# Shaping a minibinder against FliS

How does a small protein cover a helical surface where oily and aromatic side chains lie among charged ones? It must bury the former without stranding the latter away from water or a partner. The target here is the flagellar protein FliS from Rosistilla, and the binder has 94 residues.

Target sequence: MDYRRAVNDVMETEVLTASPAKLRRMTVEFALRNVNQAIEQAAANGAVRVNEATINLRDGLTELLSGIRPSEETLPHQVADMYVFLLQWLTAAEADGDREKLIDIQRVLEIELDTWNQVVMSTLSDSNPPRSFDSDEGSADSICFDA

Starting binder: SKEERKAHLKKIAKALAEQFKVLLKIALGDDDEDEEEEEAKKKKLEEWGEAGAFFIVEVLAEEDDDLTEEEKDAIVDIFLEAFEEAVEELEEED

Backbone model:
């Protein structure tokens, strides 16, 4: 409880205070870790299998898809189509047992991570980080207690 | 800081162009296709580039409340120019 709760509290605080770009980067990192595990397990098993890693990968891709707002602008749909394709590709990998499809997903996610790293760096360069501890105490009180 | 933002936008545009080219290769194949498939790839790449530009602007606008509509338009223009350049570079290497 003590160490597990402390880790969970840190993760929840980061999510509540993370910028949209940082949230997407965290989700891409999660998906990438799980596709890496799925690839290793597929190599060990001789085939791709539905398991915890592929389920987590699917959850990560689904989260990335759900983060695209289906607003009145129609252009975000093309970005959504990429994640729909990746989810379909994952399903095909599980059906065929084909590790190469997982490697395709891995490559796309590696480039995606670089994209969001650049977006995050762009926002840090563009503005001084706000002093989150002095103005938003009601939204993320655990940040204020980081001592 | 505007200069650093422009440099980052160019890097983002290049990364997105690479990502979409990889995605098209997976979806449509990597052989020299006939002229119809090459045009379809180009059209889809342009559509994805535009969608990517507006998505990036939306994300940046969420993080920087000071962006004016004129600044958002400038960001889209910078991104699309860099994206088109990156696409041309990738075509030359193919």
């Amino acid at each position: 409880m003590d160490y597990r709760r402390a880790v969970n509290d840190v993760m929840e605080t980061e999510v509540l205070t993370a910028s949209p770009a940082k949230l997407r980067r965290m989700t891409v990192e999660f998906a990438l870790r799980n596709v890496n595990q799925a690839i290793e397990q597929a190599a060990a098993n001789g085939a791709v299998r539905v398991n915890e890693a592929t389920i987590n990968l699917r959850d990560g891709l689904t989260e990335l898809l759900s983060g695209i707002r289906p607003s009145e602008e129609t252009l975000p749909h093309q970005v959504a189509d990429m994640y729909v394709f990746l989810l379909q590709w994952l399903t095909a990998a599980e059906a065929d047992g084909d590790r190469e499809k997982l490697i395709d997903i891995q490559r796309v996610l590696e480039i995606e991570l670089d994209t969001w790293n650049q977006v995050v760096m762009s926002t840090l360069s563009d503005s001084n980080p706000p002093r989150s501890f002095d103005s938003d105490e009601g939204s993320a009180d655990s940040i204020c207690f980081d001592a | 800081s505007k200069e650093e933002r422009k440099a980052h936008l160019k890097k983002i545009a290049k990364a997105l162009a690479e990502q979409f080219k990889v995605l098209l290769k997976i979806a449509l194949g990597d052989d020299d296709e006939d002229e119809e498939e090459e045009e379809a790839k180009k059209k889809k790449l342009e559509e994805w580039g535009e969608a990517g530009a507006f998505f990036i602007v939306e994300v940046l606008a969420e993080e920087d409340d000071d962006l004016t509509e004129e600044e958002k338009d400038a960001i889209v223009d910078i991104f699309l120019e860099a994206f088109e350049e990156a696409v041309e570079e990738l075509e030359e290497e193919d």

Nothing was measured: all structures and effects on binding come from computation. Each step makes replacements in the reference, meaning the best binder so far, and is compared with it. Replacements carry forward only where stated.

## 1. S1A/H8I/A51V

Binder Ser1 grazes the target, His8 hydrogen-bonds to target Gln118, and Ala51 meets target Leu75 and Gln78. What do more hydrophobic side chains bring?

Prediction: A large predicted loss. No reliable binding pose emerges, so the cause is uncertain, though isoleucine cannot reproduce histidine's hydrogen bond.

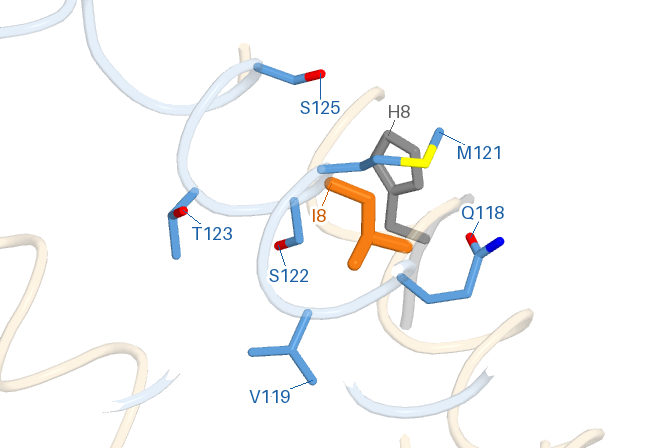
H8I is overlaid on the reference pose, with the old side chain gray, the new one orange, and target residues including Gln118, Met121 and Ser122 blue. Each close-up shows one of several predicted models, with close polar atoms joined by dashes; the text counts only contacts that most of the models share.

## 2. E18D/I26F/A27S

On binder helix 1, Glu18 brushes target Ile111, Ile26 covers target Phe85, Trp89 and Asp104, and Ala27 also meets Phe85. How does this combination fare?

Prediction: The modelled interaction gets weaker. Asp18 still brushes Ile111, but Phe26 loses Trp89 and Ser27 scarcely reaches Phe85, suggesting poorer coverage of the target's aromatic patch.

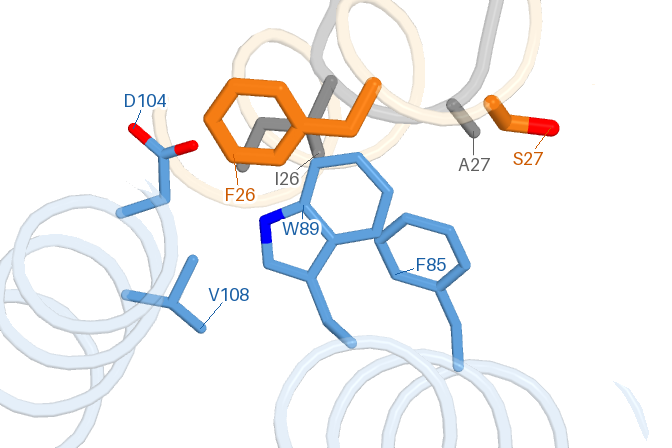
I26F/A27S beside target Phe85, Trp89 and Asp104.

## 3. A51D/V59L/E63D

On binder helix 2, Ala51 meets target Leu75 and Gln78, Val59 meets target Ala21 and Trp116, and Glu63 hydrogen-bonds to target Ser19, Thr123 and the Ala21 backbone. What follows?

Prediction: Predicted affinity decreases sharply, with no dependable pose. The shorter Asp63 may miss its hydrogen-bond partners, but no replacement is isolated.

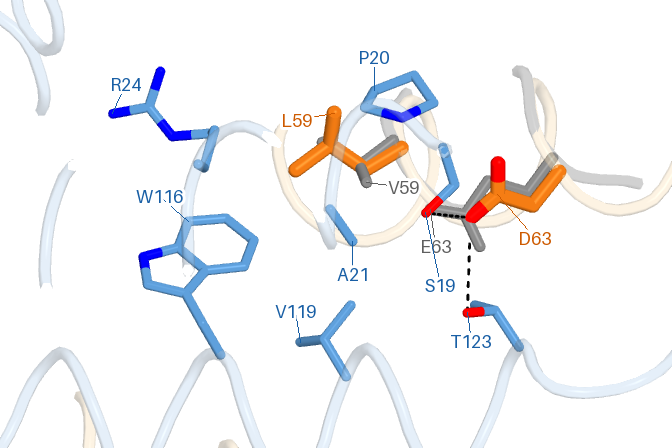
V59L/E63D near target Ser19, Ala21, Trp116 and Thr123.

## 4. E4Y/K11S/V22W

Binder Glu4, Lys11 and Val22 rest against target Ser125, Gln118 and Arg107, respectively. What do two aromatic rings and a serine do here?

Prediction: The combination is predicted to be deleterious. The binder cannot be placed reliably, so contacts offer no explanation.

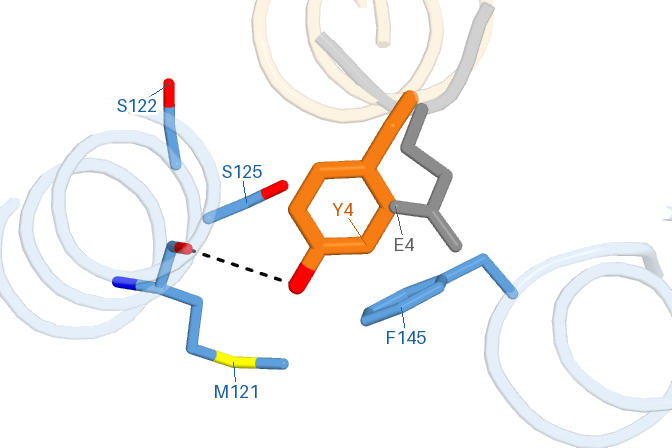
E4Y near target Met121, Ser122 and Ser125.

## 5. L45A/A51V/E58Y

Binder Leu45 and Glu58 have no steady target partners, while Ala51 meets target Leu75 and Gln78. How do these helix 2 replacements fare?

Prediction: A large predicted gain makes this the reference. The pose shifts: Val51 meets target Asp81, Tyr58 lies against target Leu75, Pro76 and Val79, and Ala45 stays unengaged. The tyrosine's new hydrophobic packing plausibly contributes, although the three act together.

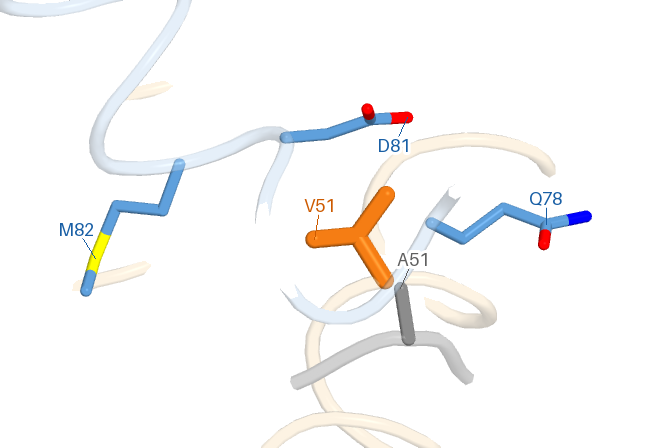
A51V near target Gln78, Asp81 and Met82, with the earlier binder overlaid on the new pose.

## 6. A15G/A27E/F54A

Binder Ala15 skims target Ile111, Thr115 and Gln118, Ala27 meets target Phe85, and Phe54 covers target Pro76, Gln78 and Val79. What comes of trimming two side chains and adding a charge?

Prediction: Predicted affinity increases, and all three carry forward. Gly15 grazes Ile111, Glu27 retains Phe85, and Ala54 retains Pro76 and Val79. In a shifted pose, binder Tyr58 hydrogen-bonds to target Arg24 and meets target Trp116. Less bulk may let helix 2 settle differently.

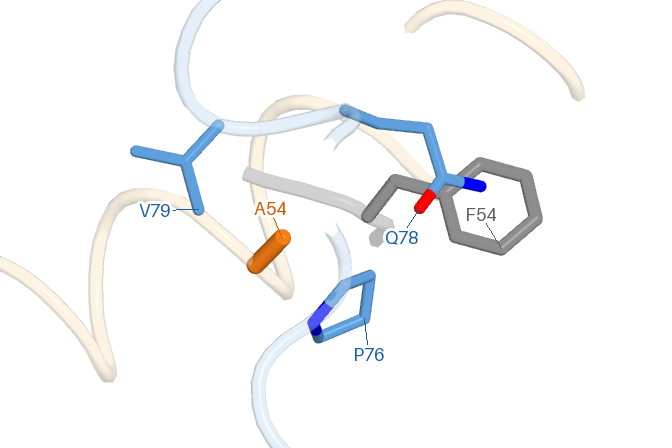
F54A beside target Pro76, Gln78 and Val79.

## 7. L16H/V59E/A74R

Binder Leu16 touches target Thr115, Val59 touches target Trp116, and Ala74 on helix 3 has no steady target partner. What does added polarity do?

Prediction: The modelled interaction gets much weaker. The pose moves, His16 loses Thr115, and Arg74 stays unengaged. Glu59 remains against Trp116, where shielding its charge from water is probably costly.

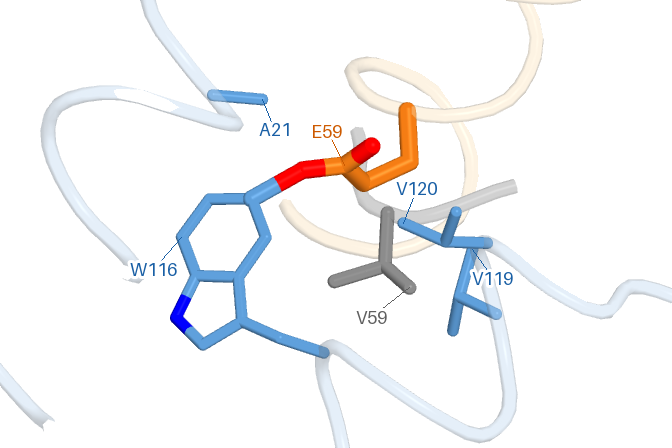
V59E near target Ala21, Trp116 and Val119, with the earlier binder overlaid on the new pose.

## 8. E27A/V51A/F55Y

Binder Glu27 meets target Phe85, Val51 meets target Gln78 and Asp81, and Phe55 sits among target Val79, Met82, Tyr83 and Glu112. What do two alanines and a hydroxyl change?

Prediction: The set is predicted to be neutral, and the reference stays. In a shifted pose, Ala27 retains Phe85, Ala51 retains Asp81, and Tyr55 hydrogen-bonds to target Tyr83, Glu112 and Trp116. Binder Glu62 loses its salt bridge to target Arg24, perhaps offsetting those bonds.

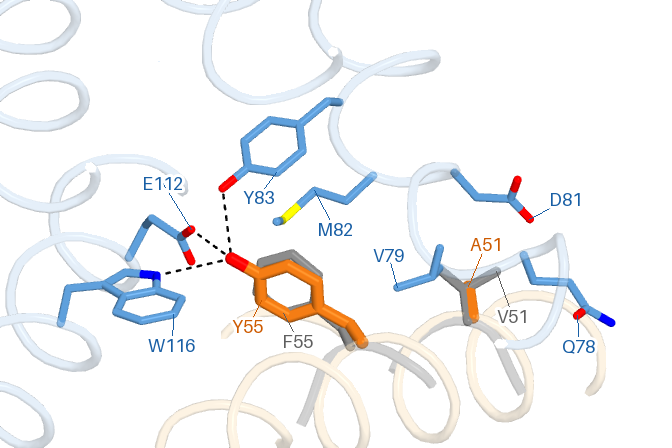
V51A/F55Y near target Asp81, Tyr83, Glu112 and Trp116.

## 9. H8Q/G15T/L16V

Binder His8 hydrogen-bonds to the target's Gln118 backbone, Gly15 grazes target Ile111, and Leu16 meets target Thr115. How does helix 1 respond?

Prediction: The set is predicted to be beneficial and becomes the reference. Gln8 hydrogen-bonds to target Thr123, and Val16 retains Thr115. Thr15 meets target Asp114 and Thr115 and hydrogen-bonds to Gln118, plausibly filling space that glycine leaves empty.

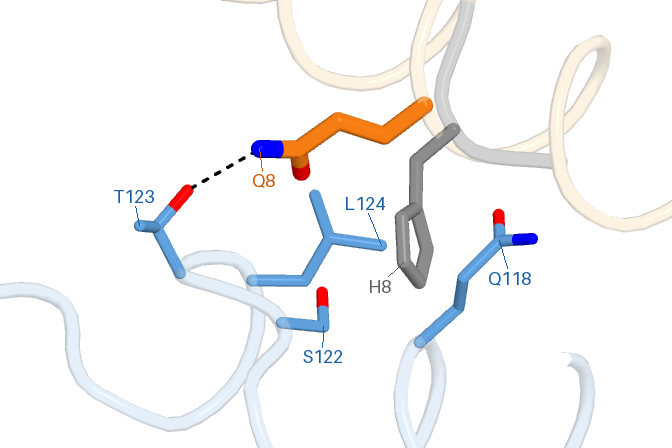
H8Q near target Gln118, Ser122 and Thr123.

## 10. K11Q/I12R/F55W

Binder Lys11 and Ile12 share target Gln118, Ile12 also meets target Val119, and Phe55 meets target Met82 and Glu112. What happens with larger residues at 12 and 55?

Prediction: Predicted affinity decreases greatly. Gln11 scarcely reaches Gln118, although Arg12 hydrogen-bonds to target Ser122 and Trp55 adds target Val79, Tyr83 and Trp116. Binder Val59 and Glu62 lose packing, so the bulk may disturb neighboring contacts.

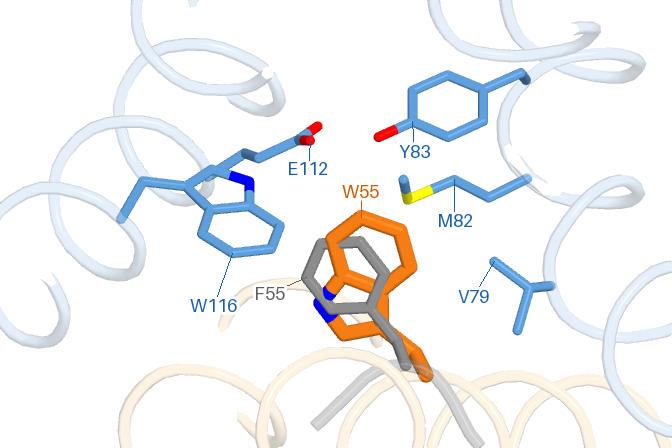
F55W among target Met82, Tyr83, Glu112 and Trp116.

## 11. F55Y/Y58N/V59T

Binder Phe55 meets target Met82 and Glu112. Tyr58 hydrogen-bonds to target Arg24 and covers target Ile68, Val79 and Trp116, while Val59 meets target Trp116 and Val119. How does a more polar face fare?

Prediction: A predicted loss. Tyr55 hydrogen-bonds to Glu112 and Asn58 to the target's Arg69 backbone, but Asn58 loses Arg24, Ile68 and Trp116, and Thr59 loses Val119. The new bonds apparently cannot repay the lost packing.

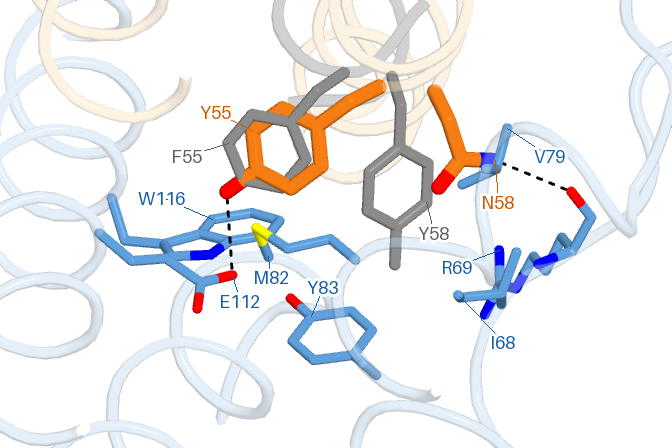
F55Y/Y58N near target Ile68, Arg69, Glu112 and Trp116.

## 12. V51K/A54L/F55Y

Binder Val51 meets target Gln78, Ala54 skims target Pro76, Gln78 and Val79, and Phe55 meets target Met82 and Glu112. What does enlarging all three do?

Prediction: The modelled interaction gets weaker. Lys51 forms a salt bridge with target Asp81, Leu54 meets Pro76 and Gln78, and Tyr55 hydrogen-bonds to target Glu112 and Trp116. Packing lost by binder Val16, Val59 and Glu62 may outweigh these additions.

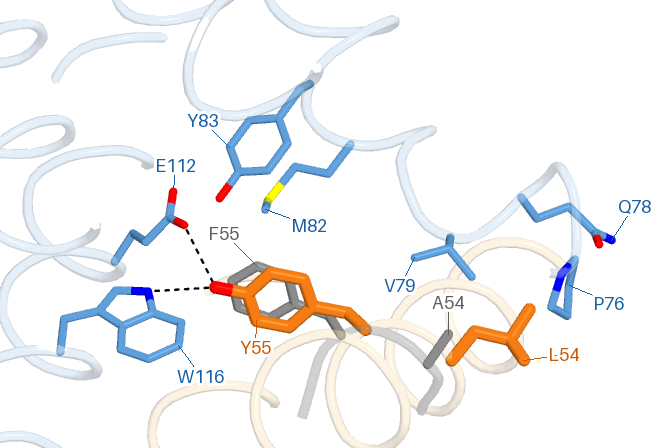
A54L/F55Y near target Pro76, Gln78, Glu112 and Trp116.

## 13. F20I/I26V/V51A

Binder Phe20 meets target Met82, Ile26 covers target Phe85, Trp89 and Asp104, and Val51 meets target Gln78. What do smaller hydrophobic residues bring?

Prediction: A large predicted loss. All three keep their partners, but the pose shifts and binder Val16, Val59 and Glu62 lose contacts. A looser fit is possible, though the local contacts do not explain the size.

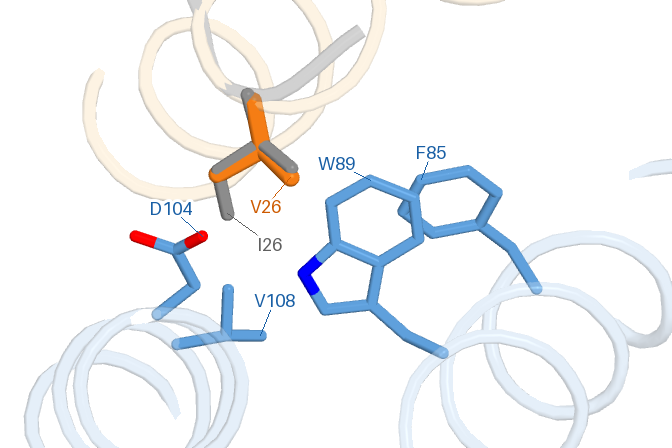
I26V beside target Phe85, Trp89 and Asp104.

## 14. I26E/E50H/F55Y

Binder Ile26 covers target Phe85, Trp89 and Asp104, Glu50 hydrogen-bonds to target Gln78, and Phe55 meets target Met82 and Glu112. What follows when charge is redistributed?

Prediction: The set is predicted to be strongly deleterious, and no trustworthy pose remains. One likely burden is a carboxylate facing aromatic rings and the like-charged Asp104.

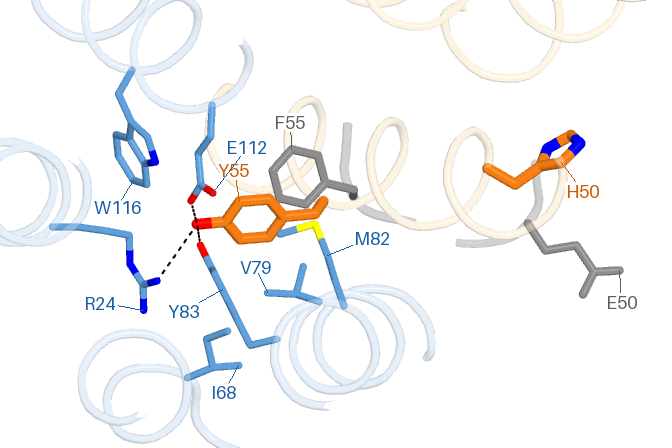
E50H/F55Y with target Val79, Met82, Tyr83 and Glu112.

## 15. V51R/A54E/E62I

Binder Val51 meets target Gln78, which Ala54 skims. Glu62 forms a salt bridge with target Arg24 and lies against target Pro20, Ala21 and Trp116. How do these exchanges fare?

Prediction: Predicted affinity is essentially unchanged, so the reference stays. In a shifted pose, Arg51 pairs with target Asp81, Glu54 meets Gln78, and Ile62 touches all of Glu62's partners. Packing or the new salt bridge may compensate for the lost one.

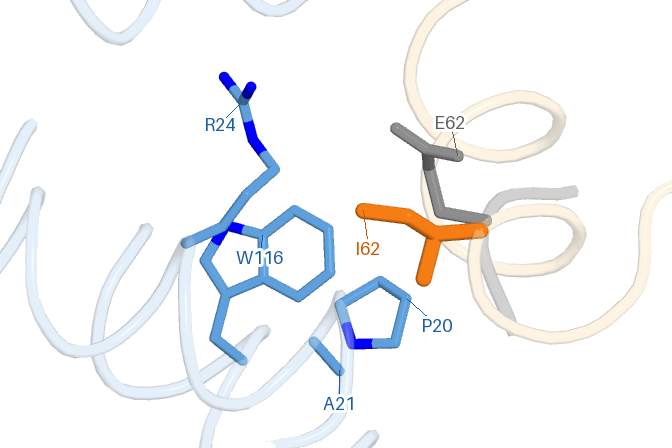
E62I among target Pro20, Ala21, Arg24 and Trp116.

## 16. R5E/L23F/E62L

Binder Arg5 meets target Leu124, Leu23 meets target Met82, Phe85 and Val108, and Glu62 engages target Pro20, Ala21, Arg24 and Trp116. What results?

Prediction: The modelled interaction gets far weaker. Phe23 adds target Leu86, but Glu5 disengages and Leu62 retains only Trp116. Those losses may dominate, though crowding by Phe23 cannot be excluded.

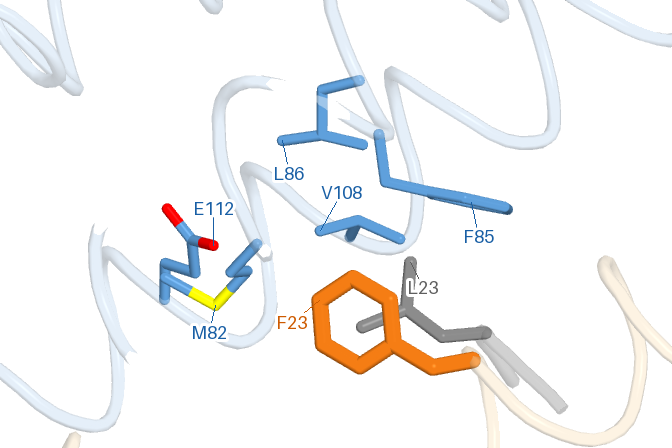
L23F among target Met82, Phe85, Leu86 and Val108.

## The resulting design

The best design comes from step 9 and shows a large predicted gain over the start, with a confidently modelled interface. It carries H8Q/A15T/L16V/A27E/L45A/A51V/F54A/E58Y.

Final binder: SKEERKAQLKKIAKTVAEQFKVLLKIELGDDDEDEEEEEAKKKKAEEWGEVGAAFIVYVLAEEDDDLTEEEKDAIVDIFLEAFEEAVEELEEED

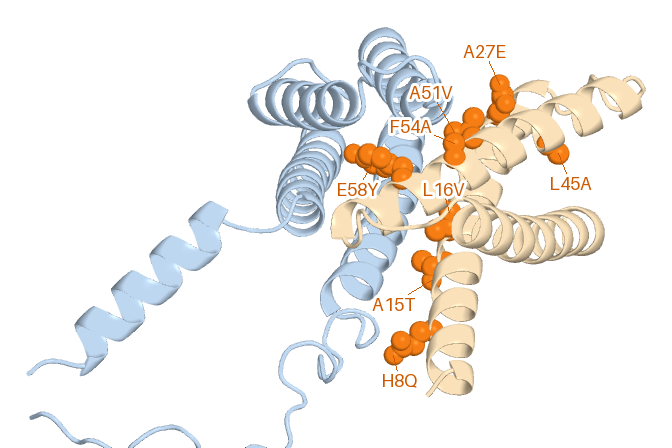
The final complex, with the target pale blue, the binder pale orange, and side chains that differ from the start as orange spheres.

## What FliS wants from a binder

On helix 1, the predictions favor hydrophobic Phe20, Leu23 and Ile26 over target Met82, Phe85, Trp89 and Val108. Polar Gln8 and Thr15 suit target Thr123 and Gln118.

On helix 2, they favor an aromatic residue at 55, tyrosine at 58 to combine packing with a hydrogen bond to target Arg24, and nonpolar Val59 against target Trp116. Position 62 seems to need coverage of target Pro20, Ala21 and Arg24, and Glu63 the length to reach target Ser19. Positions 51 and 54 appear more permissive.

The predictions disfavor combinations that put charge at 26 or 59, shrink 20 and 26 together, or remove the ring at 58. Because replacements always come in groups, these preferences are inferences. Throughout, a new local contact is a poor guide to predicted affinity when contacts elsewhere are lost.